# Fitting a nanobody to an acidic, greasy-centred face of FlbD

How does a binder settle on a surface that is oily in the middle and negatively charged around it? The target here is the flagellar protein FlbD from Eubacteriales, whose sequence below may be a single domain of the whole. The binder is a nanobody, which meets its target mainly through three loops, CDR1, CDR2 and CDR3. No binding has been measured here: structures and outcomes alike are computed predictions.

Target sequence: MIYVTRLKGTEFAINSDLIEIMEETPDTVITLTGGNKYVVSESIEVLIERIAEFRRRCRQICKVEEQQNL

Starting binder: QVQLQESGGGLVQAGGSLRLSCAASGNIDSSMRMGWYRQAPGKERELVASISSYGNPYYADSVKGRFTISRDNAKNTVYLQMNSLKPEDTAVYYCAAWSTRLRYENGRWRPDYMYWGQGTQVTVSS

The two are predicted to dock like this:
């Protein structure tokens, strides 16, 4: 899950594993699996960085759990 | 289709500055995002900075505050002003232009189309 911002400024969480398409027109349009679309104020590059950061944090958590299960 | 020509690379002392330019020619989509990637020996190519046709820039964390990207849409040219250069900035710098629409495929975000320049060497000596 990552937080994204509506054009009016309210934040909401989106399941980043479901994002298929991002397009700037000039605001960012996110398309999910199944075709639902959301318009957000963040640029595509900012969103890619947030997705990557979230995925990196998830991997770090899994590594700690694996070491504890030794 | 689209040709990208870089200029302005070279050798510079640490703390110095360089300005890279990239001119696009051919069948240009004026809505394309343009930017700069770099590749140091033994490393993967990484995005350094990009700018939309609307002037909205992006910078990698490693260059924020030191590099400035700008764009002249009338000339189809993108510029990278590189200040406070460090030896770790040494790389081949590639101009790129790509579609505003990206798809997630095979663990990567891929534009519908992407064009690359030939690259220009930037070397920062200590």
């Amino acid at each position: 899950m990552i937080y994204v911002t509506r054009l009016k400024g309210t934040e909401f969480a989106i399941n980043s594993d479901l994002i298929e398409i991002m397009e700037e027109t000039p605001d960012t349009v996110i398309t999910l699996t199944g075709g639902n679309k959301y318009v957000v104020s963040e640029s595509i590059e900012v969103l890619i960085e947030r997705i990557a950061e979230f995925r990196r944090r998830c991997r770090q958590i899994c590594k700690v759990e694996e070491q504890q299960n030794l | 289709q689209v040709q990208l020509q870089e200029s302005g690379g070279g050798l510079v002392q640490a703390g110095g500055s360089l300005r890279l330019s990239c001119a696009a020619s051919g069948n240009i989509d004026s809505s394309m995002r343009m930017g700069w990637y770099r590749q140091a020996p033994g490393k993967e190519r990484e995005l350094v900075a990009s700018i939309s046709s609307y002037g909205n820039p992006y910078y990698a964390d490693s260059v924020k505050g030191r590099f400035t990207i700008s764009r002249d849409n009338a000339k189809n040219t993108v510029y990278l002003q590189m200040n406070s250069l460090k030896p770790e900035d040494t790389a081949v710098y590639y101009c790129a232009a790509w579609s505003t629409r990206l798809r997630y495929e095979n663990g990567r975000w891929r534009p519908d189309y992407m064009y690359w320049g030939q690259g220009t060497q930037v070397t920062v000596s200590s």

Residues are numbered sequentially along each chain, so binder numbers may differ from standard antibody schemes.

The target site offers Ile19, Ile21, Met22, Ile44, Ile48 and Ile51 as a hydrophobic surface. Around them stand the acids Glu20, Glu23, Glu24, Glu45 and Glu49, with Arg55 as a basic exception. Greasy side chains can bury themselves against the first group, while the second calls for positive charge or hydrogen bonding.

In the starting model, the binder's CDR3 does most of the work. Its backbone pairs with the target backbone at Glu20, Met22 and Glu24, while Trp109 covers much of the hydrophobic surface. Arg33 in CDR1 forms salt bridges with target Glu24 and Glu45, and CDR2 touches the edge. Each step below tests substitutions on the template, meaning the best design so far.

## Step 1: Y54F/L102E

Swap in Y54F/L102E and the binder ends up, by prediction, much weaker. The template stays as it is. In it, CDR2 Tyr54 rests on target Pro26, while CDR3 Leu102 lies against target Ile44 and its backbone hydrogen-bonds with Met22. The model cannot place either new side chain with confidence. A charged glutamate is probably a poor replacement for leucine beside isoleucine, but the pair is tested together, so the blame cannot be assigned.

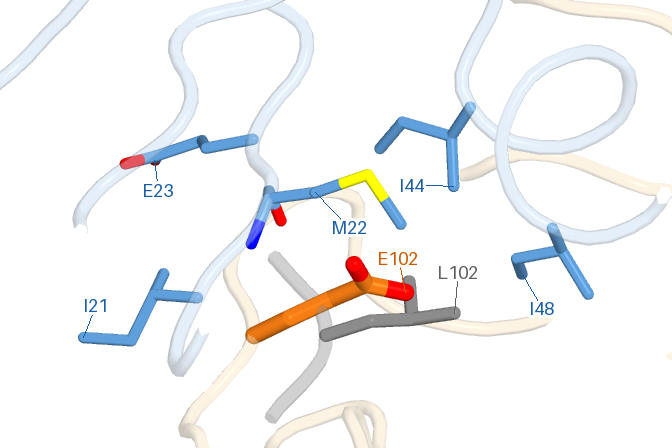
L102E is shown in orange over the old gray side chain, laid onto the earlier design's pose, with target Ile21, Met22, Glu23, Ile44 and Ile48 in blue. These views use one predicted model apiece and draw its polar contacts as dashes; the discussion ignores those that don't recur across predictions.

## Step 2: W109E

The W109E variant looks like a much worse binder than the template, according to the prediction, and is set aside. Trp109, in CDR3, spans target Ile19, Glu20, Ile21, Met22, Ile48 and Ile51. With glutamate there, no reliable placement emerges. The likely reason is that a small, negatively charged side chain cannot replace a broad aromatic one on a greasy surface.

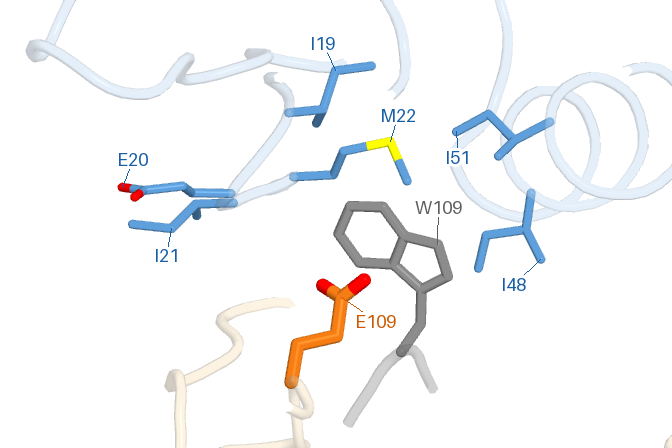
W109E is laid onto the earlier design's pose, beside target Ile19, Glu20, Ile21, Met22, Ile48 and Ile51.

## Step 3: N56R

N56R in the binder, when compared with the template, produces equivalent predicted binding, so asparagine is kept. Asn56 sits in CDR2 and makes only marginal contact with target Glu24 and Ser43. Arg56 reaches further: it forms a salt bridge with Glu24, hydrogen-bonds to the backbone of Ser41 and rests on Ser43. Meanwhile, binder Arg33 no longer lies against target Glu45, a loss that may offset part of the gain.

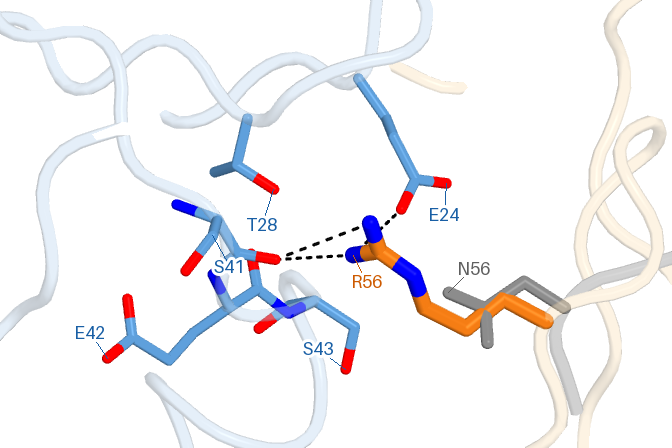
N56R is shown near target Glu24, Thr28, Ser41, Glu42 and Ser43.

## Step 4: Y58W/R103Y

The Y58W/R103Y variant's affinity for the target is predicted to decrease, and the template does not change. At CDR2 position 58, tryptophan keeps the tyrosine's contact with target Glu45 and adds contact and a hydrogen bond with Glu49. At CDR3 position 103, arginine rests on target Ile21, whereas tyrosine only grazes Glu20 and Ile21. Losing a positive charge near so many acids may contribute, though the two substitutions are not separated.

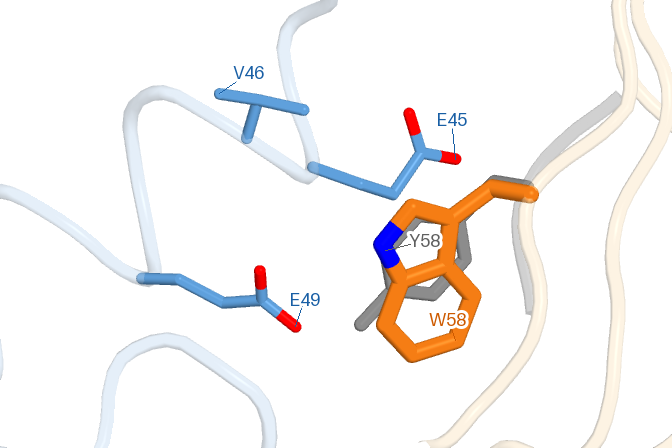
Y58W is shown with target Glu45, Val46 and Glu49.

## Step 5: Y104W

With Y104W, binding is predicted to hold steady, and tyrosine remains in the template. Tyr104, in CDR3, pairs through its backbone with target Glu20, while its side chain hydrogen-bonds to and lies against Arg55. Trp104 keeps the backbone link and the contact with Arg55, adds contact with Glu20, but loses the side-chain hydrogen bond. Neighbouring Trp109 also gives up contact with Glu20 and Ile21. A large aromatic ring apparently suffices here, even without that hydrogen bond.

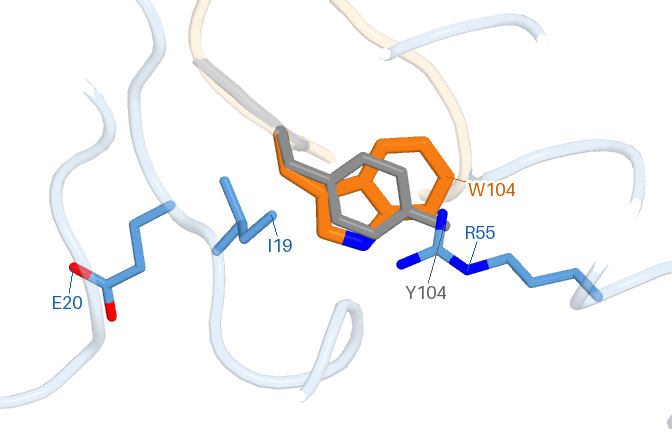
Y104W is shown with target Ile19, Glu20 and Arg55.

## Step 6: L102F

With L102F, the hold of the binder on the target is predicted to tighten, and Phe102 enters the template. The backbone hydrogen bond with target Met22 survives. Leucine touches only Ile44, whereas phenylalanine covers both Ile44 and Ile48. The larger hydrophobic side chain probably helps by burying more of the greasy surface.

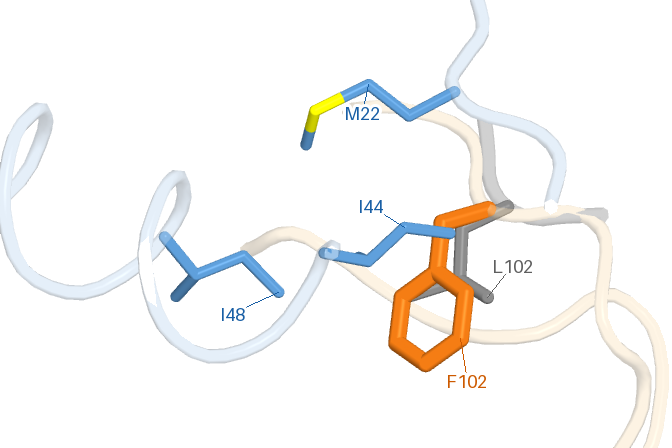
L102F is shown with target Met22, Ile44 and Ile48.

## Step 7: N56R, with Phe102 in place

Swap in N56R and the binder ends up binding just like the current template, again by prediction; Asn56 stays. It has no lasting contact with the target in this model. Arg56 gains a hydrogen bond to the backbone of target Ser41, but the salt bridge seen in step 3 does not appear. Binder Thr100 also loses its contact with target Glu24. The new bond probably adds little at this edge of the interface.

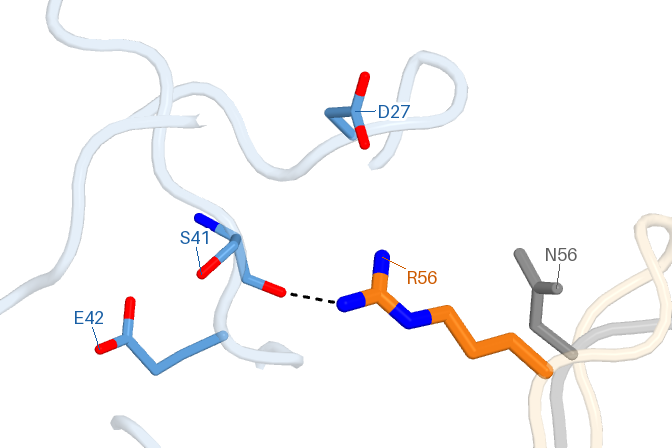
N56R is shown with target Asp27, Ser41 and Glu42.

## Step 8: F102E

The F102E variant looks like a much worse binder than the template in the prediction, and Phe102 is retained. Phenylalanine covers target Ile44 and Ile48, but glutamate cannot be positioned with confidence. This time position 102 is tested alone. Exchanging a hydrophobic ring for a negative charge is the likely cause, given the isoleucines beneath it and the acids nearby.

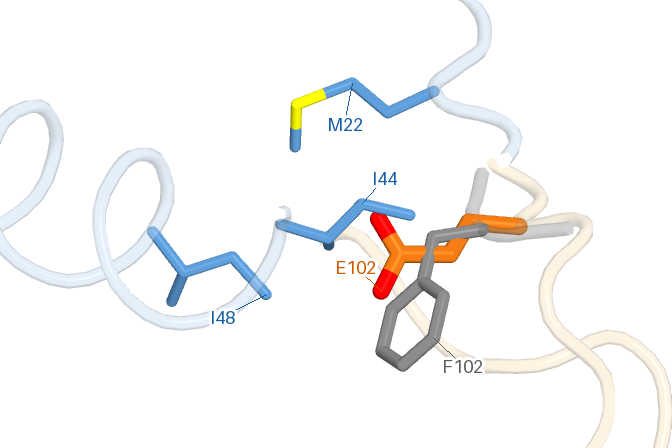
F102E is laid onto the earlier design's pose, with target Met22, Ile44 and Ile48 drawn.

## Step 9: S50D

S50D in the binder, when compared with the template, produces much looser predicted binding, so serine stays. Ser50, in CDR2, hydrogen-bonds to target Glu45. Asp50 instead brings a negative charge close to that glutamate, and repulsion is the probable reason for the setback. Two nearby contacts also vanish: the hydrogen bond from binder Tyr58 to target Glu49 and the contact of binder Thr100 with target Glu24.

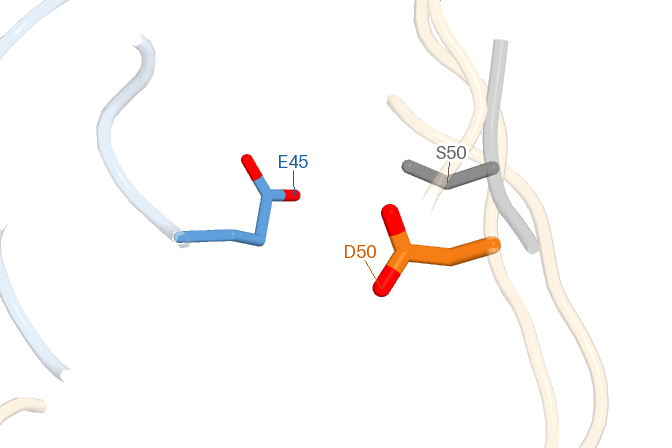
S50D is shown with target Glu45.

## Step 10: Y54L/T100H

The Y54L/T100H variant's affinity for the target is predicted to fall sharply, and neither substitution is kept. Yet Leu54 still rests on target Pro26, and His100 keeps both the backbone pairing and the contact with Glu24. Binder Arg101 even gains a salt bridge with target Glu23, while binder Tyr58 loses its hydrogen bond to Glu49. These modest changes do not explain so large a drop, nor do they show which substitution matters more.

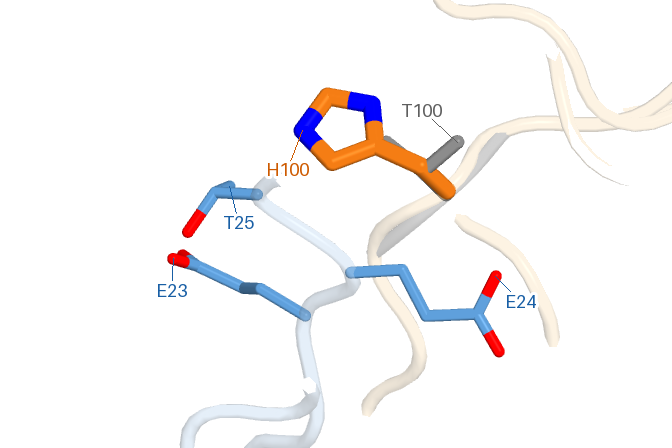
T100H is shown with target Glu23, Glu24 and Thr25.

## Step 11: T100N/W109K

With T100N/W109K, binding is predicted to weaken greatly, and the template stands. Thr100 pairs with target Glu24 through its backbone, and Trp109 covers the hydrophobic surface from Ile19 to Ile51. Neither replacement has a dependable position in the model. Lysine is positively charged, which might seem suited to an acidic target, but it lacks the aromatic surface that tryptophan offers the isoleucines. That is a plausible reason, although T100N may also contribute.

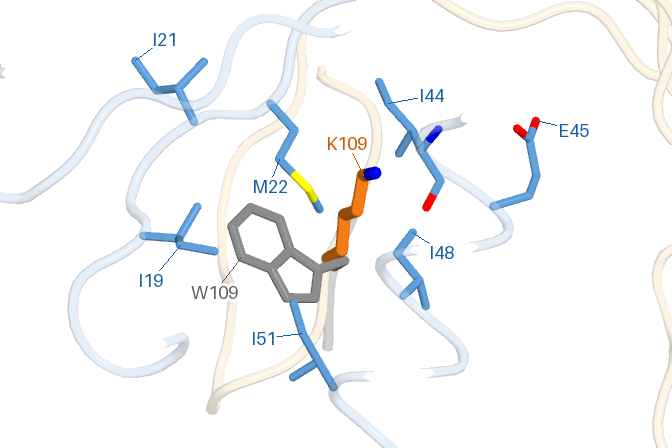
W109K is laid onto the earlier design's pose, near target Ile19, Ile21, Met22, Ile44, Glu45, Ile48 and Ile51.

## Step 12: N56R/T100H

With N56R/T100H, the hold of the binder on the target is predicted to be unchanged, and the template is too. Arg56 forms a salt bridge with target Glu24, hydrogen-bonds to the backbones of Ser41 and Glu42, and touches Ser43. His100 keeps its backbone pairing with Glu24 but loses the side-chain contact. Elsewhere, binder Tyr54 reaches target Thr25 and binder Arg101 bridges to Glu23. So many added contacts without a predicted gain show that counting them is an unreliable guide.

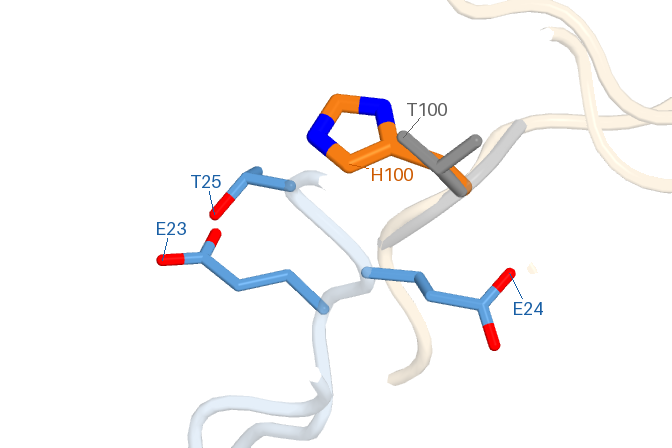
T100H is shown with target Glu23, Glu24 and Thr25.

## Step 13: Y54L/N56R

Swap in Y54L/N56R and the binder ends up, by prediction, on a par with the template, which is left alone. Leu54 takes over the tyrosine's contact with target Pro26. Arg56 makes only fleeting contact with Asp27 and Ser41. A hydrophobic side chain of either kind may be enough against proline, at least in this pairing.

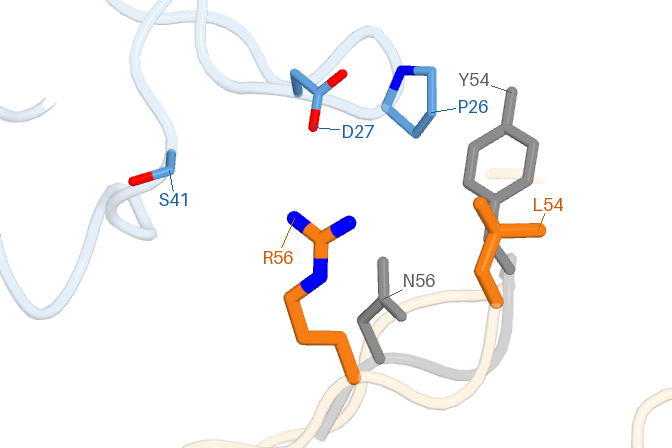
Y54L and N56R are shown with target Pro26, Asp27 and Ser41.

## Step 14: R33N/Y58F

The R33N/Y58F variant looks, in the prediction, like a much worse binder than the template, and is not adopted. Arg33 holds salt bridges with target Glu24 and Glu45; Asn33 merely brushes Glu24. Phe58 keeps contact with Glu45 but loses Tyr58's contact with Val46 and its hydrogen bond to Glu49. Ser50 and Thr100 of the binder also lose contacts with Glu45 and Glu24, respectively. Together the losses fit a weaker interface, but their separate shares are unknown.

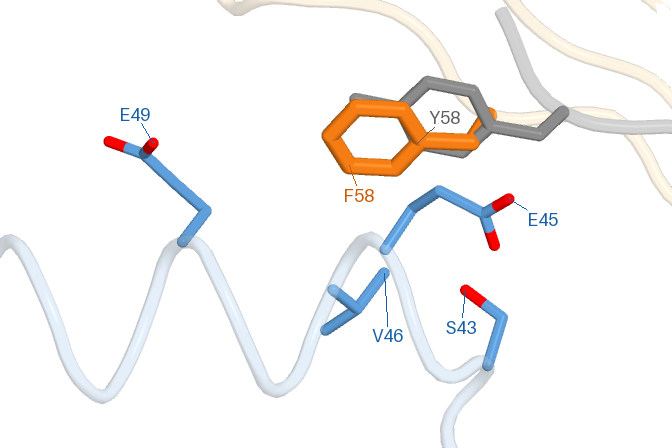
Y58F is shown with target Ser43, Glu45, Val46 and Glu49.

## Step 15: Y58R

Y58R in the binder, when compared with the template, produces equivalent predicted binding, and Tyr58 stays. The arginine only skims target Ser43 and Glu45, giving up the tyrosine's contacts with Glu45 and Val46 and its hydrogen bond to Glu49. Binder Arg33 and Ser50 also lose their polar links to Glu45. Arginine's positive charge may compensate in this acidic setting, though the listed contacts do not demonstrate it.

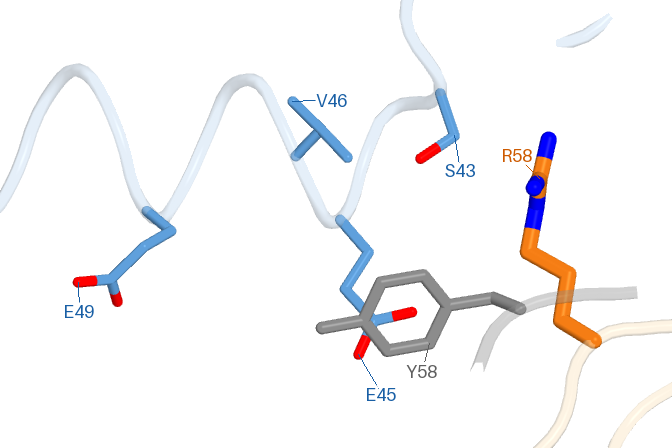
Y58R is shown with target Ser43, Glu45, Val46 and Glu49.

## Step 16: R33S/N56R

The R33S/N56R variant's affinity for the target is predicted to increase, and both substitutions join the template. Ser33 makes no lasting contact, so the salt bridges to target Glu24 and Glu45 are gone. Arg56 hydrogen-bonds to the backbone of Ser41 and rests on Ser43. Since N56R alone is neutral in step 7, the gain seems to depend on R33S, by itself or in combination. The contacts do not explain why losing two salt bridges should help.

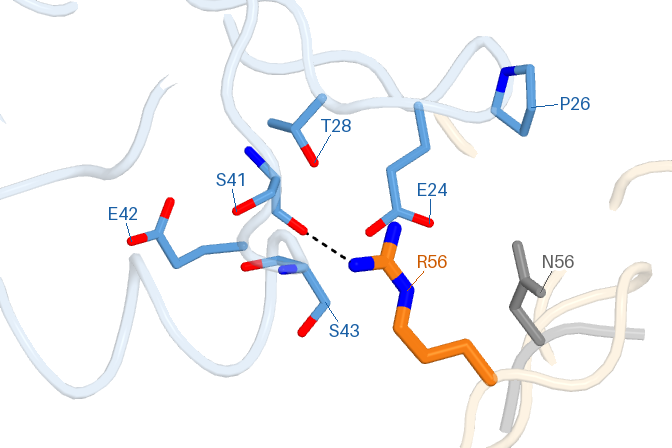
N56R is shown with target Glu24, Pro26, Thr28, Ser41, Glu42 and Ser43.

## Step 17: T100H

With T100H, binding is predicted to weaken, and threonine is kept. Both residues pair through their backbones with target Glu24, and no other contact change is recorded. The cause is therefore not visible in the contacts; histidine's greater bulk is one possibility.

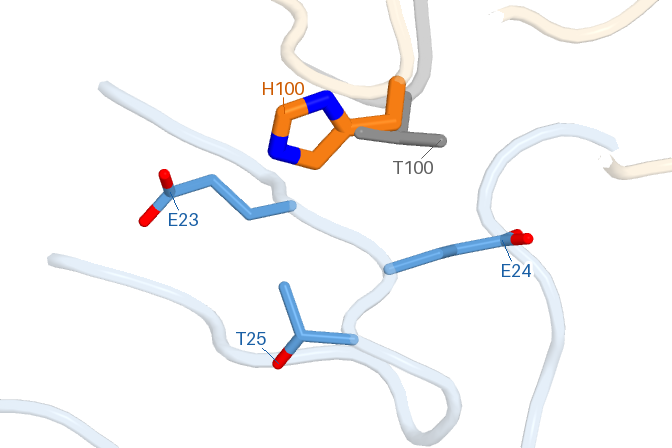
T100H is shown with target Glu23, Glu24 and Thr25.

## Step 18: F102Y/Y113E

With F102Y/Y113E, the hold of the binder on the target is predicted to loosen greatly, so the template is unchanged. Tyr102 preserves the backbone bond with target Met22 and the contacts with Ile44 and Ile48. Residue 113, also in CDR3, has no lasting target contact before or after. Binder Thr100 gains a hydrogen bond to the backbone of Glu24, while Tyr104 loses its backbone pairing with Glu20. That loss may matter, but the two substitutions cannot be judged separately.

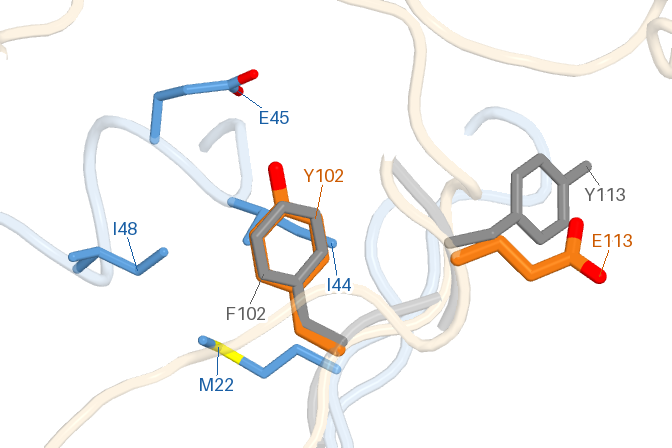
F102Y and Y113E are shown with target Met22, Ile44, Glu45 and Ile48.

## Step 19: S50N/R56M

Swap in S50N/R56M and the binder ends up, by prediction, much weaker; the template is retained. Asn50 keeps the serine's hydrogen bond to target Glu45 and adds contact with it. Met56 loses arginine's hydrogen bond to the Ser41 backbone and its contact with Ser43. Those losses are an incomplete explanation, because Asn56 also lacked these contacts in an earlier, workable template.

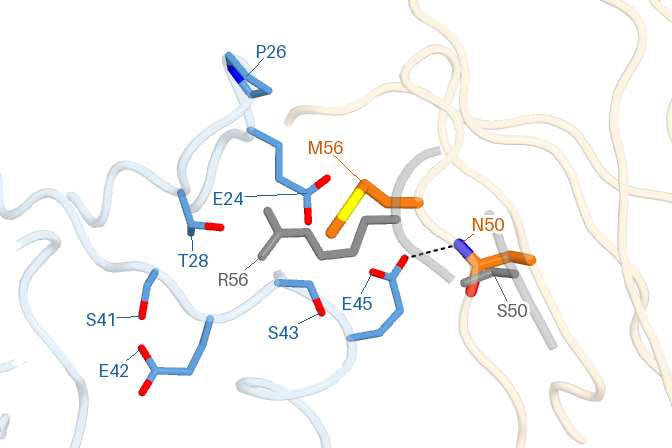
S50N and R56M are shown with target Glu24, Pro26, Thr28, Ser41, Glu42, Ser43 and Glu45.

## The final design

The best design overall is the template from step 16, carrying R33S, N56R and L102F. It is predicted to bind much more strongly than the starting binder, with moderate confidence in its modelled interface.

Final binder: QVQLQESGGGLVQAGGSLRLSCAASGNIDSSMSMGWYRQAPGKERELVASISSYGRPYYADSVKGRFTISRDNAKNTVYLQMNSLKPEDTAVYYCAAWSTRFRYENGRWRPDYMYWGQGTQVTVSS

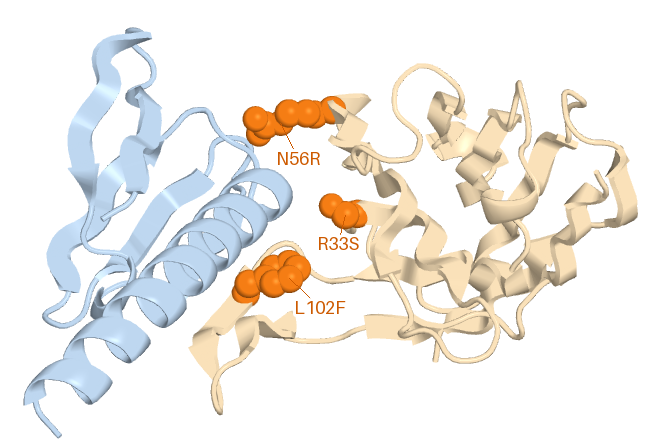
The whole final complex is shown with the target in pale blue, the binder in pale orange and the side chains changed from the start as orange spheres.

## What this target wants from a binder

The predictions favor a hydrophobic CDR3 core. Position 109 calls for a broad aromatic side chain: glutamate fails alone, and lysine fails alongside T100N. Position 102 favors phenylalanine over leucine and rejects glutamate; tyrosine remains unresolved because it was tried only with Y113E. At 104, tyrosine and tryptophan serve equally well.

Around that core, the acidic surface discourages added negative charge, most clearly at position 50, where serine suits Glu45 and aspartate does not. Position 100 favors threonine over histidine in the final setting, though histidine is tolerated with N56R in the earlier template. Position 54 can accept leucine in one pairing, so tyrosine is not strictly required. Position 58 tolerates arginine, while its other variants are tested only in pairs.

Salt bridges deserve caution. Arg56 is neutral alone but belongs to a favorable pair with Ser33, while Arg33 is dispensable in that pair despite its apparent bonds. The broad lesson is to cover the isoleucines with large hydrophobic side chains, keep negative charge away from the glutamates, and test polar contacts at the edge rather than assume that each one helps.